# Nanobody variants against a zinc finger CGNR domain-containing protein

The target was a zinc finger CGNR domain-containing protein from Pseudonocardiaceae.

Target sequence: MPEPLPVELMNTVRPDGDVLDDAWLHAADLPGPVDLGQLRDLRRALRRLAADATEDPRAPVDPMSRPAALAVLNVLAEQAQARLIWPDGGPPERTLHGPAAGVIATMGLELLAGAERRRLRACLAPNCVLYFVKEHTRREWCSPSCGNRARVARHYQRHRQD

Starting nanobody sequence: DVQLVESGGGLVQPGGSLRLSCAASGFISSILAMGWFRQAPGKEREFIGSIRVRKGDIFYAVSEKGRFTISRDNSKNTLYLQMNSLRPEDTAVYYCAANARDNRLRDRYWGQGTLVTVSS

Backbone model:
């Protein structure tokens, strides 16, 4: 299962640089019209709020106040509208319509306001900057690669203290 | 992991043509899209265009002026960049990139780059 779109957007900030660009946009196939500047503003706001939600001890990549992040999130979320669709033979579904930044902002708002917030984690592997949703209790890292780096780092730390 | 190796760079005269290749290996089934970037000396890396592997649609950067054509050979897992009507300002290191989903993450993988020099 992929990460939710708001988390995927947050994770375009990488340890080795920013990958939020036209190539990423083409691969992601986002809903609705795309404004890269709005997506960058949204990413900054989402990462700021995720840091609070996860009690992230890492230094911020791009500092922002909590009130500013809330303002950005809420303004962008207002650009999307919810629609109910009811397919024949199936349950009704809520869909979101509007610019990509508005749809993703609404999804981020729902993640942060809902039960899924408790599953949101900062990946604390050495040099990692990512966030992830903990889909099961055993998951501690955003990727197996990060888990391996963390275990290696703890081994050296213990070895030096002995 | 995905490994990318570019080839085909070199010295070419203004107005000439050059075809770059990017061979992909490793976890090929994870690749969602492949694309080309370039970086001229002292400038930021610039997106040229990309192809989605399954859909086959090609997207070119807004700044692209139609002299470059992207294609892919699915049987060889090879991405191509055909560059025509080359100008001195096209001089840059050209990079292949792949956006891949390994498990839950979208990772971007880079090749080593291949130098293209356009000079008389």
């Amino acid at each position: 299962m992929p990460e939710p779109l708001p988390v995927e957007l947050m994770n375009t900030v990488r340890p080795d640089g920013d990958v939020l660009d036209d190539a990423w946009l083409h691969a992601a196939d986002l809903p609705g019209p795309v404004d890269l500047g709005q997506l960058r503003d949204l990413r900054r706001a989402l990462r700021r709020l995720a840091a609070d939600a996860t009690e992230d001890p890492r230094a911020p990549v791009d500092p922002m106040s909590r009130p500013a992040a809330l303002a950005v999130l809420n303004v962008l979320a207002e650009q999307a509208q919810a629609r109910l669709i009811w397919p024949d033979g199936g349950p009704p579904e809520r869909t979101l319509h509007g610019p990509a930044a508005g749809v993703i902002a609404t999804m981020g708002l729902e993640l942060l306001a809902g039960a899924e917030r408790r599953r949101l984690r900062a990946c604390l592997a050495p040099n990692c900057v990512l966030y992830f949703v903990k889909e099961h209790t055993r998951r501690e890292w955003c990727s197996p690669s990060c888990g391996n780096r963390a275990r290696v780092a703890r081994h050296y730390q213990r070895h030096r203290q002995d | 992991d995905v490994q990318l190796v570019e080839s085909g760079g070199g010295l070419v005269q203004p107005g000439g043509s050059l075809r770059l290749s990017c061979a992909a290996s490793g976890f090929i089934s994870s690749i969602l899209a492949m694309g080309w970037f370039r970086q001229a000396p002292g400038k930021e890396r610039e997106f040229i265009g990309s192809i989605r592997v399954r859909k086959g649609d090609i997207f070119y950067a807004v700044s692209e002026k139609g002299r470059f054509t992207i294609s892919r050979d699915n049987s060889k897992n090879t991405l191509y960049l055909q560059m025509n009507s080359l100008r001195p300002e096209d001089t840059a290191v050209y990079y292949c990139a792949a956006n891949a989903r390994d498990n839950r993450l979208r990772d971007r993988y880079w090749g080593q780059g291949t130098l293209v020099t356009v000079s008389s």

All structures and outcomes were computed rather than measured, so every effect on binding is a prediction.

## 1. Mutant I51A

I51A left predicted affinity level with that of the starting design, which remained the incumbent, the best design so far. In CDR2, isoleucine and alanine alike only grazed target H26, suggesting that the larger side chain added little to the interface. Binder R52 gained a hydrogen bond to that histidine, without evident benefit.

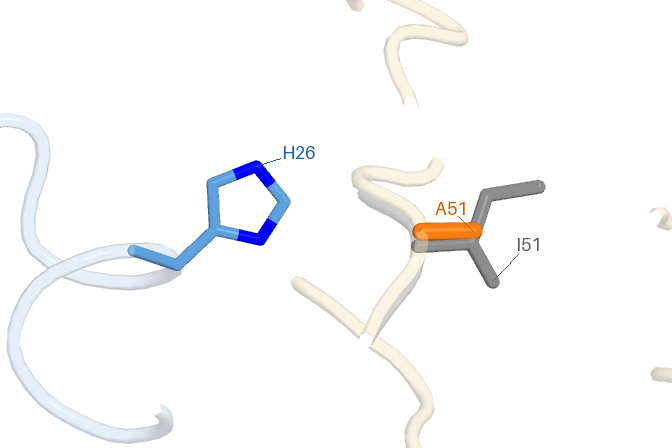
I51A beside target H26, with the old side chain in gray, the new one in orange and the target in blue. These views use one predicted model apiece and draw its polar contacts as dashes; the discussion ignores those that don't recur across predictions.

## 2. Mutant N103G/D107Y

The model suggested that N103G/D107Y left affinity far lower than before. In the incumbent's CDR3, N103 brushed target P144 and D107 formed a salt bridge with target R14. The mutant could not be placed reliably on the target. Loss of the salt bridge was a plausible cause, although this pair alone could not separate the changes.

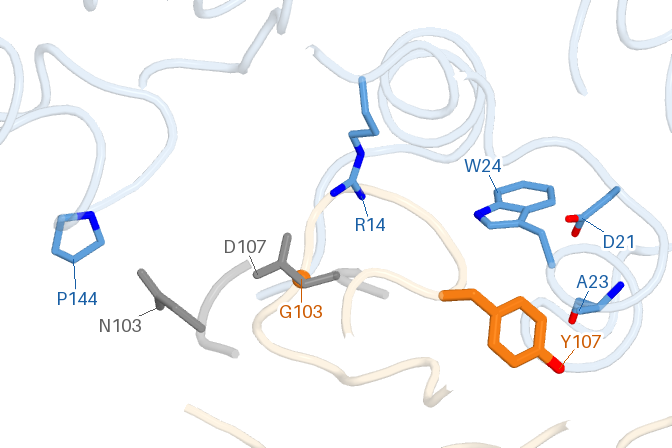
N103G/D107Y laid onto the incumbent's pose, with target R14, D21, A23, W24 and P144.

## 3. Mutant S50L/F59W

After S50L/F59W, the binder was predicted to hold the target far more loosely than the incumbent did. In CDR2, S50 had hydrogen-bonded to target H26, while F59 lay against target D22 and H26. No dependable pose emerged. Leucine lacks the hydroxyl and both replacements add bulk, so a lost bond or crowding may have been responsible.

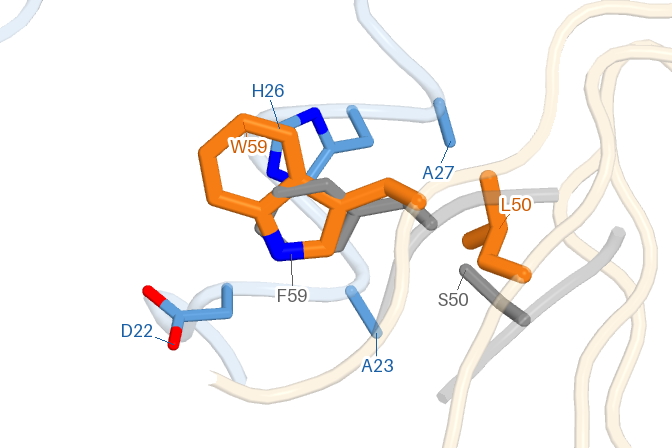
S50L/F59W with target D22, A23, H26 and A27.

## 4. Mutant D107Y

For D107Y alone, the computed result was a large loss of binding relative to the incumbent. Tyrosine removed the carboxylate that had paired with target R14, and the binding mode became uncertain. This change thus sufficed for a severe decline without N103G, suggesting that binder position 107 needed a negative charge, a compact side chain or both.

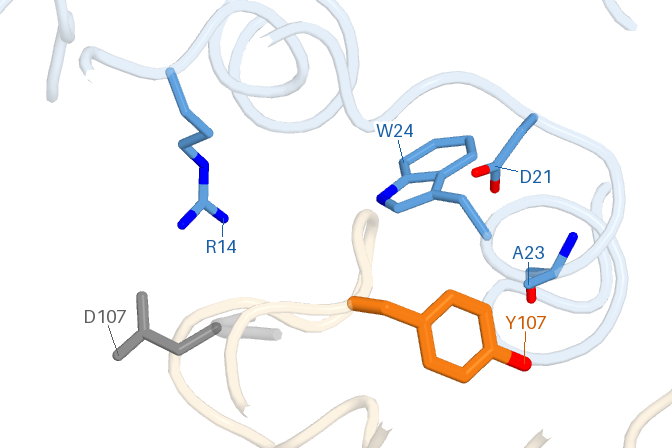
D107Y superimposed on the incumbent's pose, with target R14, D21, A23 and W24.

## 5. Mutant R106S

Predicted affinity improved with R106S, and this mutant became the incumbent. In CDR3, R106 had formed a salt bridge with target E8, hydrogen-bonded to the backbone of target A27 and rested on target A28, while its own backbone bonded to target R14. Serine kept only a glancing contact with R14, and binder R104 lost its contacts with target M1.

These losses did not explain the gain. One possibility is that accommodating a long, charged side chain here cost more than its interactions returned.

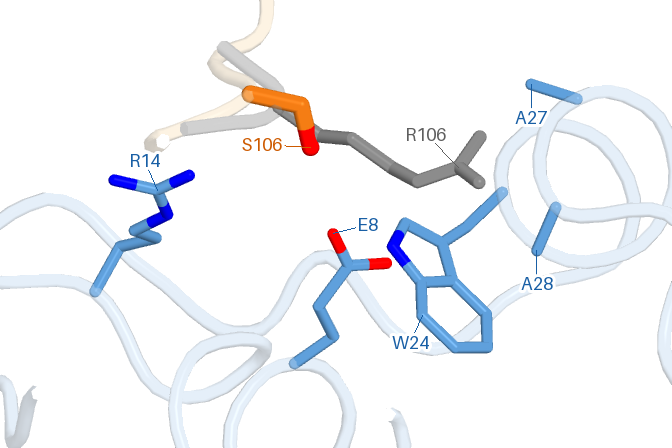
R106S with target E8, R14, W24, A27 and A28.

## 6. Mutant R108Y

According to the model, R108Y lowered affinity below that of the incumbent. The CDR3 arginine had formed a salt bridge with target D21. Tyrosine instead leaned on target A23 and hydrogen-bonded to the backbone of target W24, while binder S106 gained a hydrogen bond to target R14. The new contacts apparently did not make up for the charge pair.

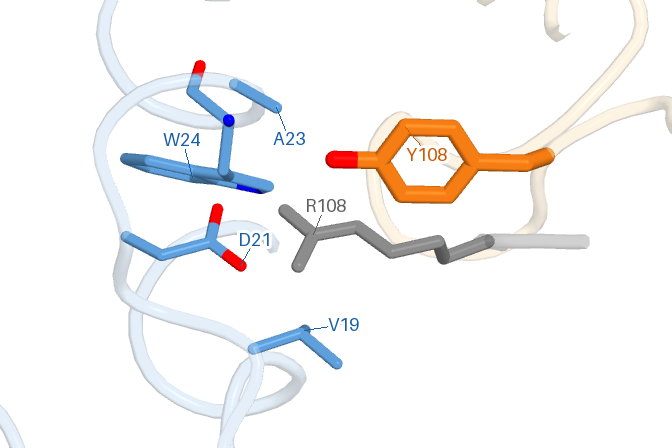
R108Y with target V19, D21, A23 and W24.

## 7. Mutant N103G/D107F

With N103G/D107F, the binder's expected grip was far weaker than the incumbent's. Binder N103 had lacked a persistent contact, whereas D107 had paired with target R14. The mutant had no trustworthy pose. Phenylalanine, like tyrosine, put an aromatic ring in place of the acid, so the result agreed with D107Y, though glycine may also have contributed.

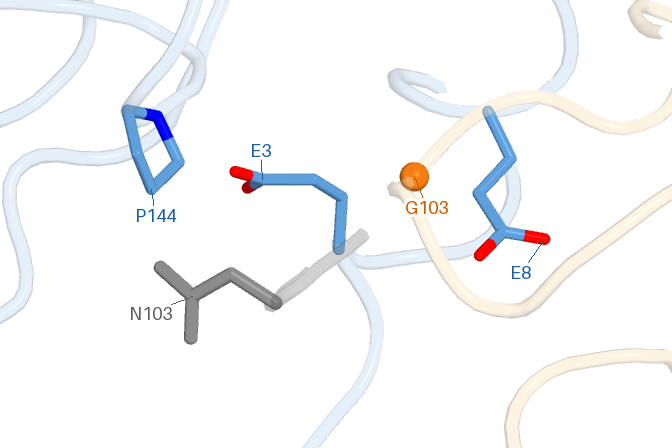
N103G, with the mutant laid onto the incumbent's pose, and target E3, E8 and P144.

## 8. Mutant S106E

Modelled binding of S106E showed a large loss against the incumbent. Serine had lightly touched target R14, and the glutamate mutant could not be positioned with confidence. Although R14 offered a potential partner, repulsion from target E8 or the cost of burying a carboxylate may have dominated. Serine had now outranked both a positive and a negative residue here.

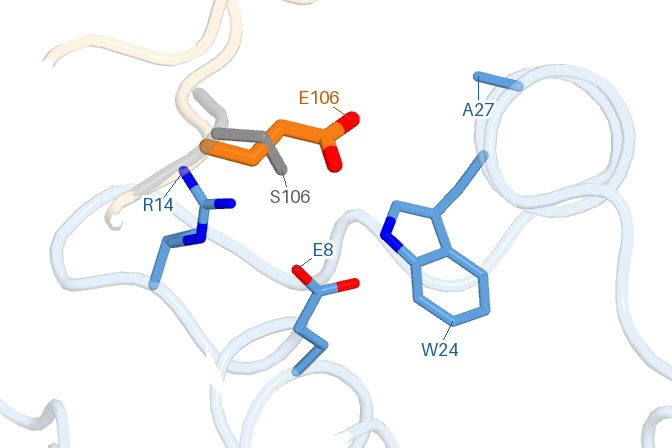
S106E with target E8, R14, W24 and A27.

## 9. Mutant R104E

Predicted affinity declined from the incumbent's with R104E. In CDR3, R104 had lain against target E3, close to the like charge of target R139. Glutamate instead formed a salt bridge with target R14, and packed against and hydrogen-bonded to target N11. It also sat near the target's acidic E3 and E8, whose repulsion may have outweighed those additions.

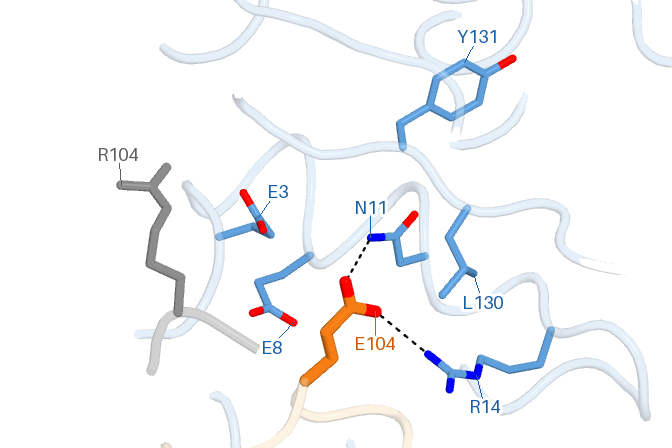
R104E, with the earlier binder laid onto the new pose, and target E3, E8, N11, R14, L130 and Y131.

## 10. Mutant D102R

The model suggested that D102R left affinity about where it was, and the incumbent stood. Neither residue at this CDR3 position engaged the target consistently, which probably explained why even a charge reversal was tolerated.

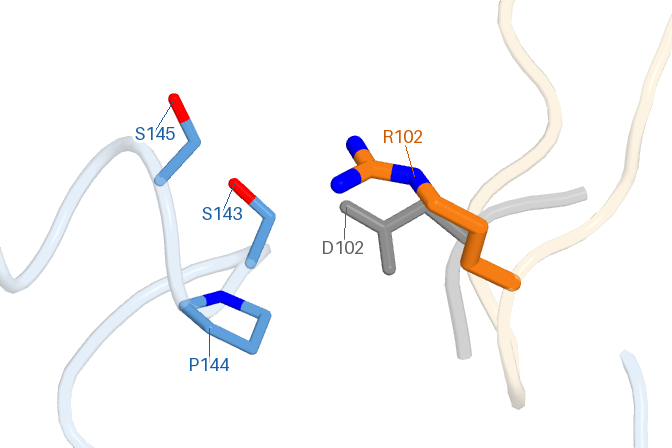
D102R with target S143, P144 and S145.

## 11. Mutant R104N

After R104N, the binder was predicted to hold on much more loosely than the incumbent. Asparagine retained arginine's packing against target E3, added packing against target M1 and R139, and hydrogen-bonded to target E135 and the M1 backbone. These contacts did not account for the drop. Losing a positive charge among acidic residues may have hurt both mutants at position 104, but charge alone could not explain why asparagine fared worse than glutamate.

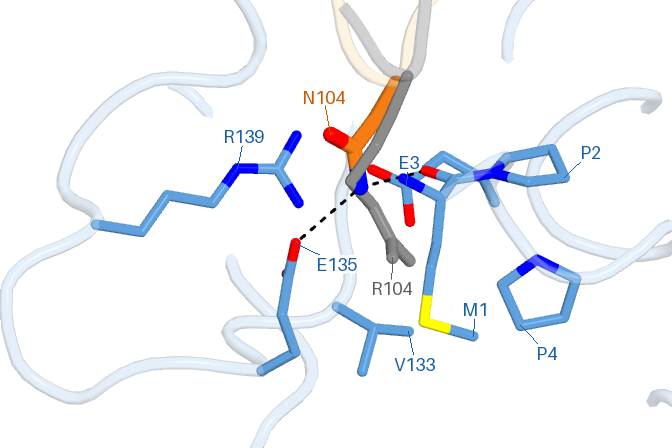
R104N with target M1, P2, E3, P4, V133, E135 and R139.

## 12. Mutant S106M

For S106M, the computed result was a gain in binding, and it replaced the incumbent. Where serine had only skimmed target R14, methionine made a backbone hydrogen bond to it and settled against W24, A27 and A28 on a target helix. A flexible, uncharged side chain plausibly suited this nonpolar patch, covering more than serine without the burial penalty of arginine or glutamate.

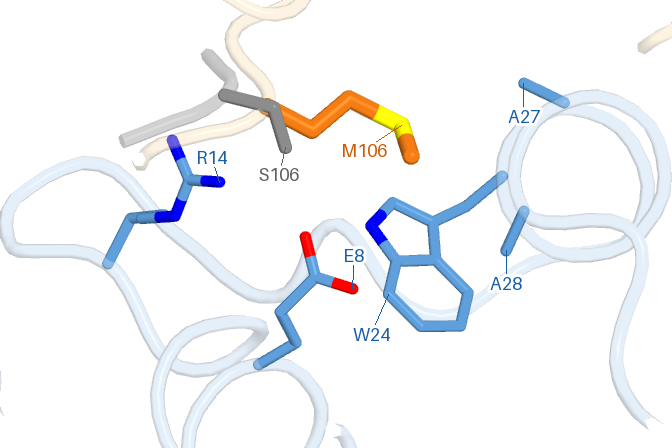
S106M with target E8, R14, W24, A27 and A28.

## 13. Mutant A33Y/S50T

Predicted affinity fell far below the incumbent's with A33Y/S50T. In CDR1, A33 had sat against target A27, while binder S50 bonded to target H26. No reliable complex was obtained. Threonine keeps a hydroxyl, but both changes enlarge side chains facing the helix, so crowding was a reasonable inference. Neither change was tested alone.

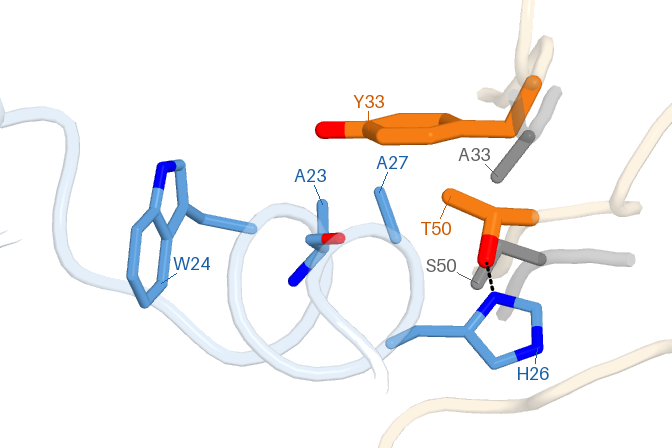
A33Y/S50T with target A23, W24, H26 and A27.

## 14. Mutant F59T/N99H

The model indicated that F59T/N99H raised affinity, and both changes passed into the new incumbent. In CDR2, threonine kept phenylalanine's contact with target H26 but gave up target D22. In CDR3, histidine extended asparagine's packing on target A27 to include A23 and W24. Binder R108 also gained a hydrogen bond to the backbone of target V19. Fuller coverage of the helix may have helped, but the gain could not be assigned to either change.

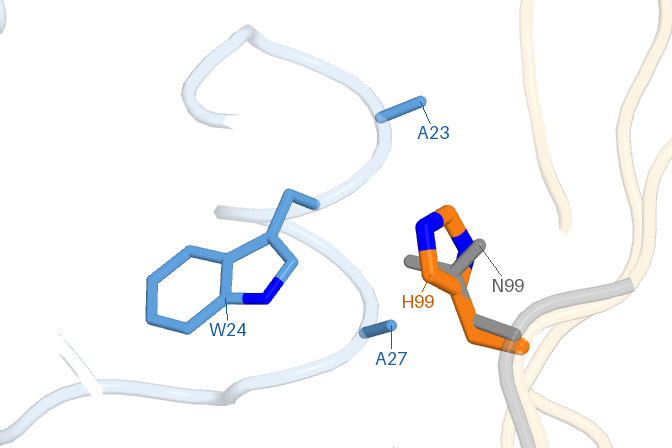
N99H with target A23, W24 and A27.

## 15. Mutant N103K

After N103K, the binder was expected to hold the target about as tightly as the incumbent, which was retained. Asparagine had made marginal contact with target C142, S143 and P144, and lysine's contact with target M1 and P2 was similarly faint. This CDR3 side chain appeared peripheral.

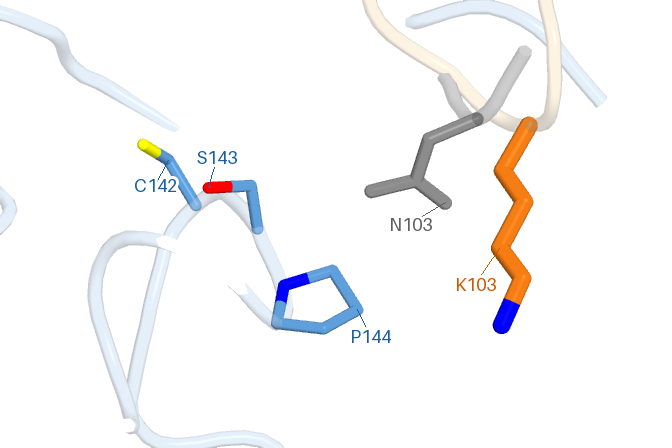
N103K with target C142, S143 and P144.

## Final design and target preferences

The best design carried F59T/N99H/R106M relative to the start and was predicted to bind far better, with a confidently modelled interface.

Final sequence: DVQLVESGGGLVQPGGSLRLSCAASGFISSILAMGWFRQAPGKEREFIGSIRVRKGDITYAVSEKGRFTISRDNSKNTLYLQMNSLRPEDTAVYYCAAHARDNRLMDRYWGQGTLVTVSS

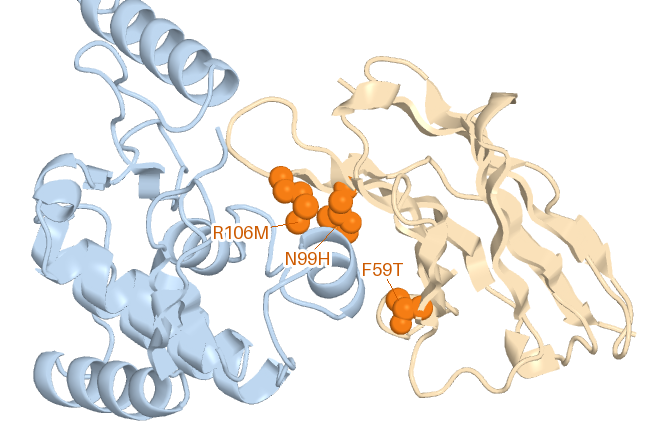
The final complex, with the target in pale blue, the binder in pale orange and side chains that differ from the start as orange spheres.

The predictions favored close, uncharged packing on the target's helical A23, W24, A27 and A28. Methionine was the best residue tried at binder position 106, and binder H99 was favored together with T59. Binder A33 and the framework aromatics F37 and F47 completed this surface, while binder S50 and D57 hydrogen-bonded to target H26.

Around that patch, the predictions favored complementary charges: binder D107 with target R14, binder R108 with target D21, and binder R104 with target E3 and E135. Binder R52 and K55 paired with target D29, and binder R101 with target E8, although these were never varied.

The changes to avoid, by these predictions, were aromatics at binder position 107, charged residues at 106, loss of arginine at 104 or 108, and joint enlargement of position 50 with 33 or 59. The single changes tried at binder positions 51, 102 and 103 made little difference.